The target is the IrrE N-terminal-like domain-containing protein from the Bacteroidota/Chlorobiota group.

Target sequence: MSPDLVKILSFLDEVGIEYELTPLSGESFLPGISIGNGRLLIDVAQLKHPGDVLHEAGHIAVELPEDRPKLSGNVEEHKPNAAKLEIGVILWTWAAIVYLDLDPAIVFHEEGYRGASTWYIEQFSQGNYIGLPLLKWMGLTGGPQSLEPFPHMTQWLRPAPEESLS

Starting minibinder sequence: NIEKRIKELEEVIEQFEAQYEKLEKSIEEKKESGGGDDDKEEDISVQYKKLIQIKELLEFLKELLEEEMEELEEQ

All structures and binding outcomes described here are computed predictions, not measurements.

The first trial swaps the binder's Leu9 to Ala, and predicted affinity decreases sharply. Leucine, on the binder's first helix, rests against the target's Trp137, whereas alanine only grazes it. A methyl group is probably too short to cover that broad ring.

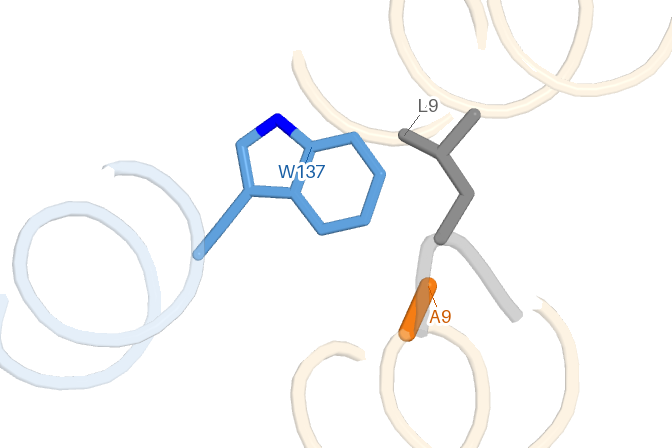
Leu9 to Ala beside Trp137, with the old side chain gray, the new one orange and target residues blue. The close-ups each come from a single predicted structure, whose polar contacts are dashed; the description keeps to bonds found in a majority of the models.

Swapping Ile2 to Phe and Phe16 to Asp makes the modelled interaction much weaker. Ile2 has no lasting target contact, but Phe16, on the first helix, lies across the target's Gly131, Pro133 and Leu134. The variant cannot be placed reliably. A charge on this nonpolar patch is the likelier cause, though the swaps are not separated.

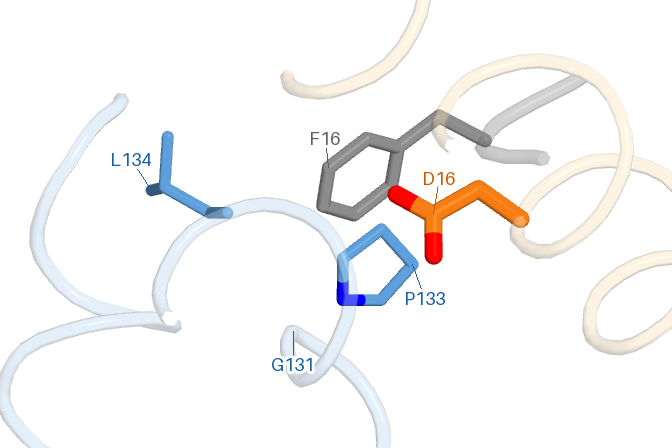
Phe16 to Asp, with the target's Gly131, Pro133 and Leu134.

With Lys4 to Asn and Leu57 to Gln, predicted binding is greatly reduced. Lys4 is clear of the target, while Leu57, on the second helix, touches the target's Leu134. No dependable binding arrangement emerges. A polar amide may suit that greasy neighbor poorly, but either swap could contribute.

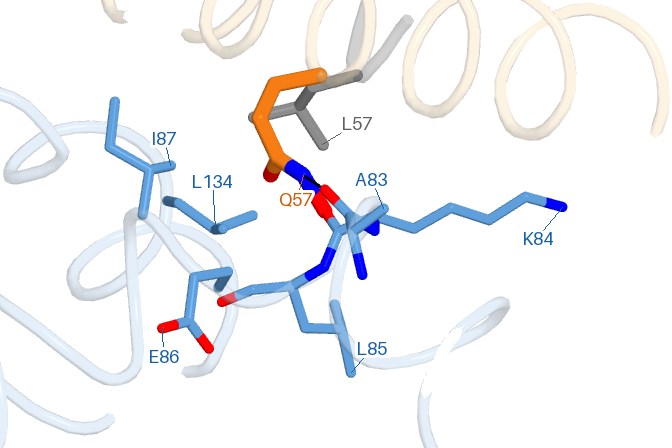
Leu57 to Gln, with the target's Ala83 through Ile87 and Leu134.

The pairing of Ile2 to Leu and Gln15 to Asn is computed to be strongly unfavorable. Only Gln15 has a steady contact to lose, against the target's Pro133, and the variant's placement is uncertain. Shorter asparagine might fall short or support the helix less well, but the contacts hardly explain so large an effect.

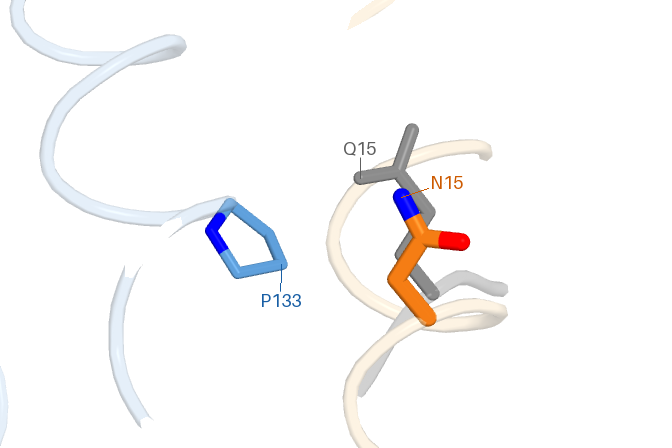
Gln15 to Asn, with the target's Pro133.

Leu57 to Tyr is predicted to be highly deleterious. Leucine's contact with the target's Leu134 gives way to a complex that cannot be modelled with confidence. Together with the glutamine variant, this suggests that the position prefers a compact, nonpolar side chain.

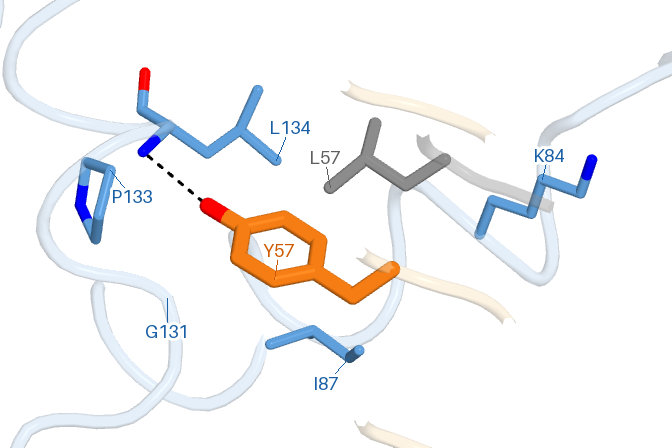
Leu57 to Tyr, with the target's Lys84, Ile87, Gly131, Pro133 and Leu134.

When Phe60 is swapped to Met, predicted affinity decreases steeply. The ring, on the second helix, lies against the target's Asn81 and Lys84. Methionine keeps only Lys84, and the binder's Leu57 also parts from Leu134. The rigid ring may help seat this stretch of helix.

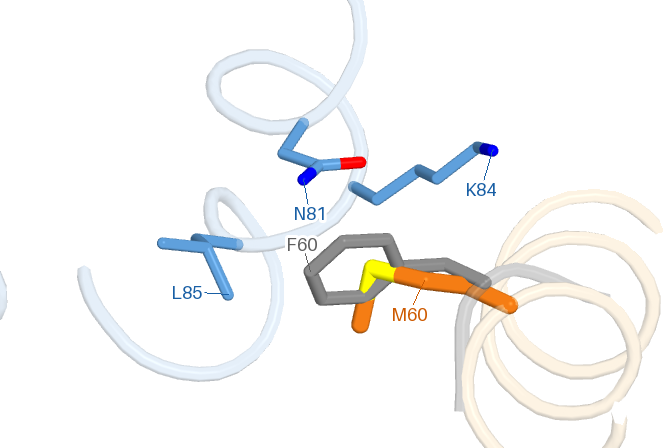
Phe60 to Met, with the target's Asn81, Lys84 and Leu85.

Next comes Phe16 to Arg, and the modelled interaction gets far weaker. With the ring gone from the target's Gly131, Pro133 and Leu134, no convincing placement remains. This lone swap, like the earlier aspartate, suggests that the patch accommodates charge badly.

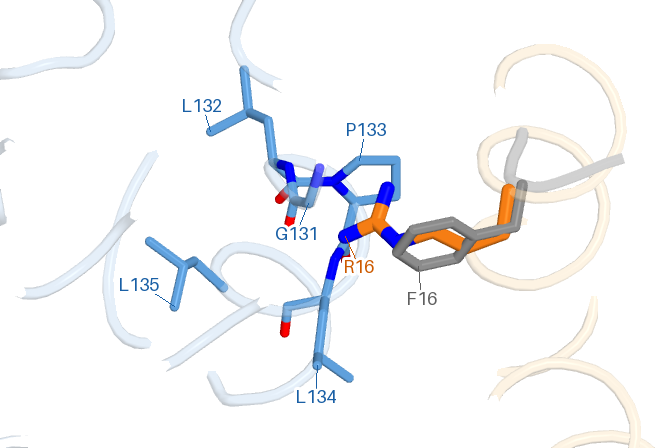
Phe16 to Arg, laid onto the earlier design's pose, with the target's Gly131 through Leu135.

Combining Ile2 to Asp with Leu9 to Val leaves predicted binding much reduced. Ile2 is outside the interface, and the variant's position on the target is unresolved. Valine, like alanine, may lack leucine's reach toward the target's Trp137, although the aspartate could also matter.

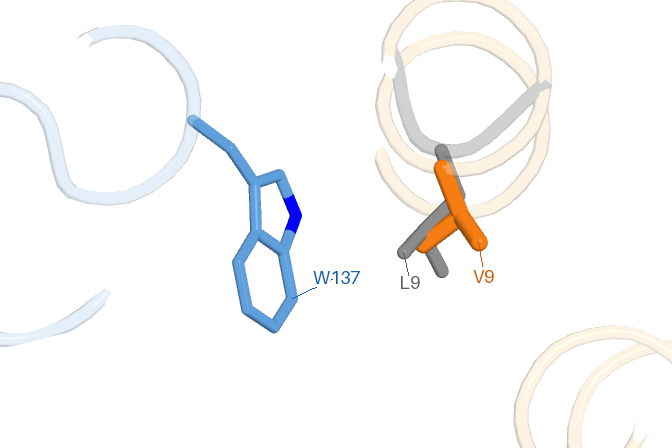
Leu9 to Val, with the target's Trp137.

For Leu61 to Phe, predicted affinity increases greatly. Leucine, on the second helix, meets only the target's Trp137, while phenylalanine meets both Trp137 and Leu134. The larger ring plausibly fills the hydrophobic space between them. This becomes the best design so far, and Phe61 is carried forward.

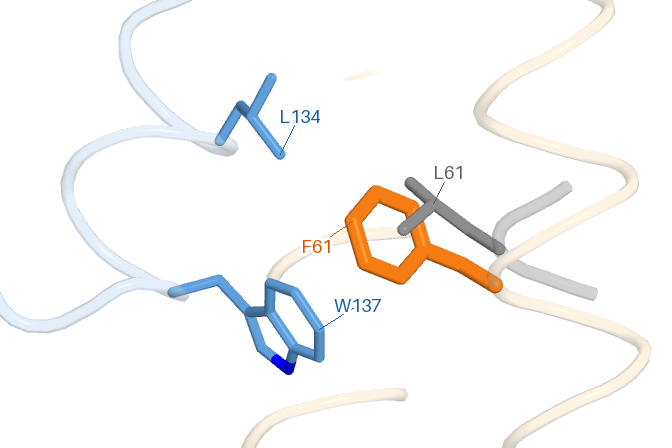
Leu61 to Phe, with the target's Leu134 and Trp137.

Against that design, Val12 to His with Phe61 to Tyr is predicted to be strongly deleterious. Both positions leave the target's Trp137 as the binder shifts. His12, on the first helix, moves to Leu132 and Pro133, while Tyr61 touches Pro133 and Leu134 and hydrogen bonds to the Ile130 backbone. The binder's Glu8 gains a salt bridge to Lys136, but its Leu9 also abandons Trp137. The new polar contacts apparently cannot repay the uncovered tryptophan.

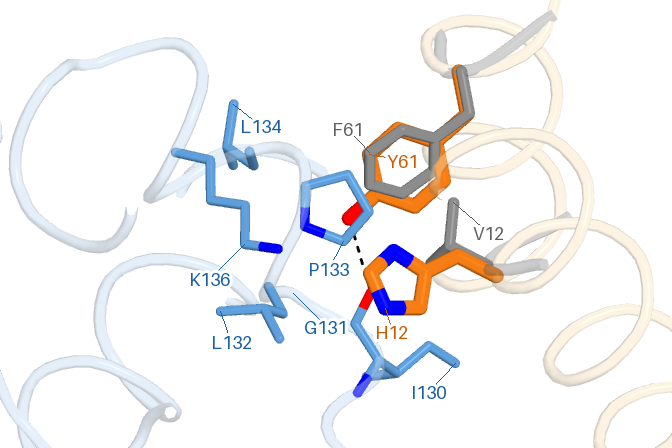
Phe61 to Tyr and Val12 to His, with the old binder laid onto the new pose and the target's Ile130 through Leu134 and Lys136.

Predicted binding is improved by Asp39 to Lys together with Gln47 to Glu. Both sit on the second helix. Asp39 has no steady partner, whereas Lys39 forms a salt bridge with the target's Glu122. Glu47 keeps glutamine's contact with the target's Trp119 and adds a hydrogen bond, as suits a carboxylate near an indole NH. Either swap may be responsible, and both join Phe61 in the best design so far.

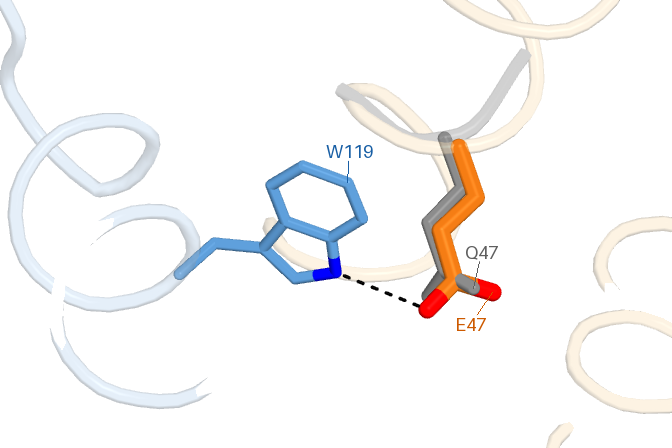
Gln47 to Glu, with the target's Trp119.

Phe16 to Tyr is computed to be very unfavorable. The added hydroxyl allows a hydrogen bond to the target's Ile130 backbone, but the binder shifts and the ring keeps Pro133 while losing Gly131 and Leu134. The binder's Gln19 also loses its hydrogen bonds to the Tyr129 and Gly131 backbones. Even one polar group seems disruptive here.

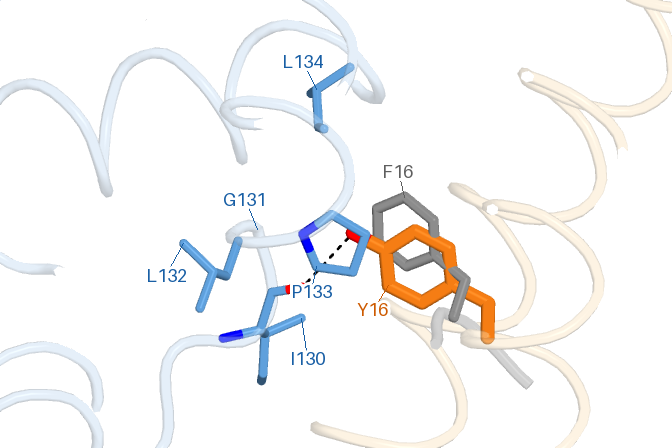
Phe16 to Tyr, with the target's Ile130 through Leu134.

After Lys50 to Gln, predicted binding is essentially unchanged. Glutamine gives up the target's Ile130 but, like lysine, lies against Trp119 and Tyr120 and hydrogen bonds to Tyr120. Length and a polar tip appear to matter more than charge at this second-helix position. The best design so far keeps Lys50.

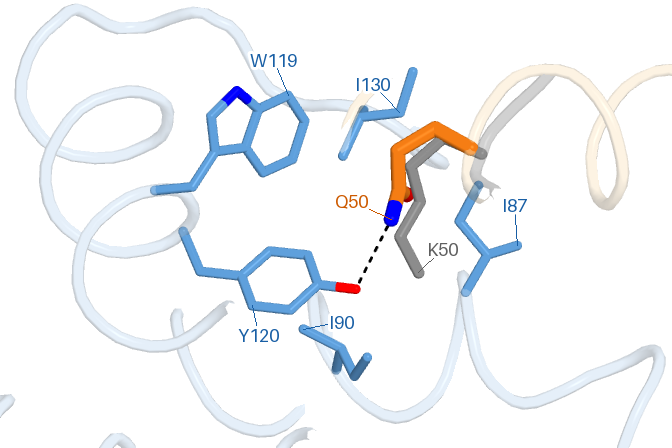
Lys50 to Gln, with the target's Ile87, Ile90, Trp119, Tyr120 and Ile130.

The swap of Leu64 to Val is predicted to be roughly neutral. Leucine, further along the second helix, reaches the target's Trp137, and valine does not. That contact seems dispensable, perhaps because the binder's Leu9, Val12 and Phe61 already cover the ring. Leu64 stays.

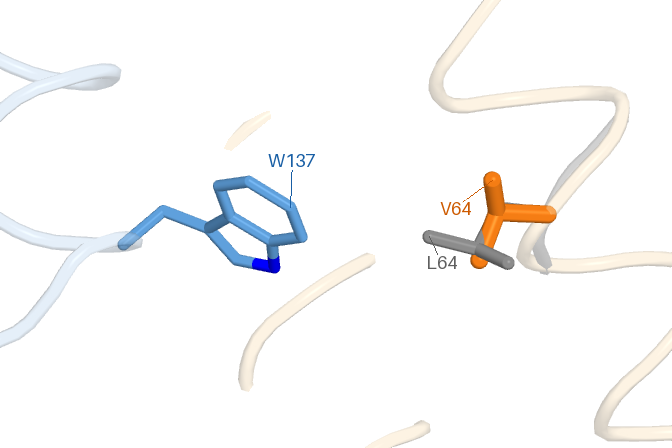
Leu64 to Val, with the target's Trp137.

With Phe16 to Arg and Glu56 to Tyr, the modelled interaction gets much weaker. The binder sits differently, and Arg16 holds none of phenylalanine's target partners, Gly131, Pro133 and Leu134. Position 56 only brushes the target's Lys84 either way. Arginine is the probable cause, given its earlier result alone.

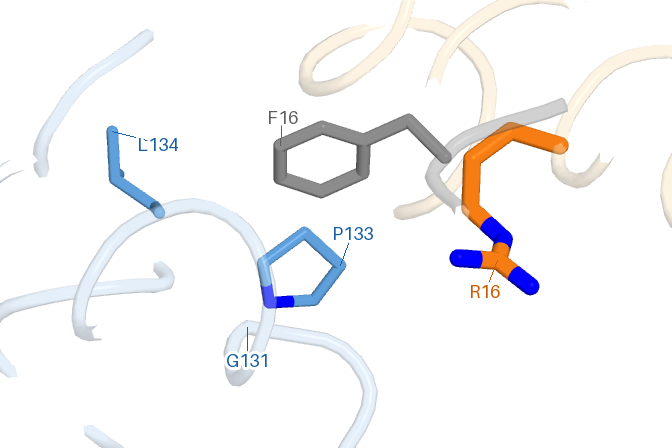
Phe16 to Arg, with the target's Gly131, Pro133 and Leu134.

Glu42 to Asp with Phe61 to Tyr decreases predicted affinity. Neither acid at position 42 engages the target. Tyr61 retains the target's Trp137 but loses Leu134, and the binder's Val12 slips off Pro133. Both Tyr61 variants fare worse, suggesting that the hydroxyl fits poorly, though it is never tested alone.

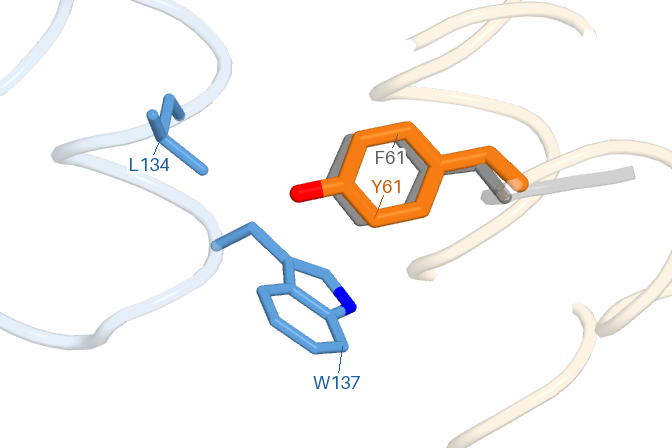
Phe61 to Tyr, with the target's Leu134 and Trp137.

The best design overall carries Leu61 to Phe, Asp39 to Lys and Gln47 to Glu. Its interface is modelled with confidence, and its predicted affinity is far above that of the start.

Final sequence: NIEKRIKELEEVIEQFEAQYEKLEKSIEEKKESGGGDDKKEEDISVEYKKLIQIKELLEFFKELLEEEMEELEEQ

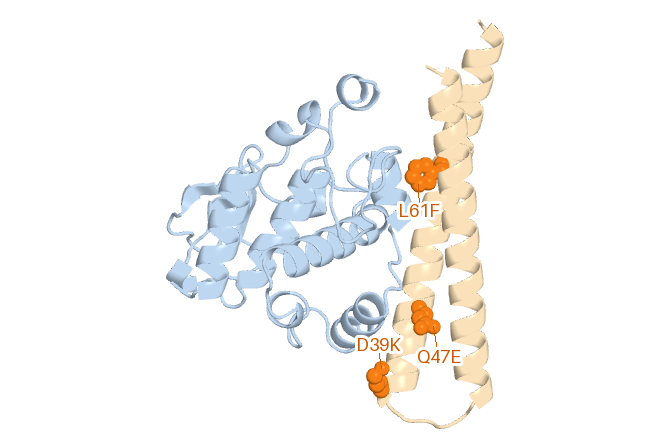
The final complex, with the target pale blue, the binder pale orange and side chains that differ from the start as orange spheres.

The predictions favor a binder that covers the target's Pro133, Leu134 and Trp137 with closely fitting nonpolar side chains: leucine at binder position 9, phenylalanine at 16 and 61 and, less certainly, valine at 12. Leu57 and Phe60 are worth keeping, although in the final model Leu57 rests on the target's Lys84 and Phe60 has no steady contact. Position 64 tolerates a smaller residue.

Around this core, the models favor polar side chains with reach. The binder's Gln15 lies on Pro133, Gln19 bonds to the Tyr129 and Gly131 backbones, and lysine or glutamine at 50 spans Trp119 and Tyr120. Lys39 and Glu47, favored as a pair, complement the target's Glu122 and Trp119.

The changes to avoid, by these predictions, are shortening Leu9, putting charge at 16, placing tyrosine at 16, 57 or probably 61, and gaining a hydrogen bond at the expense of hydrophobic packing.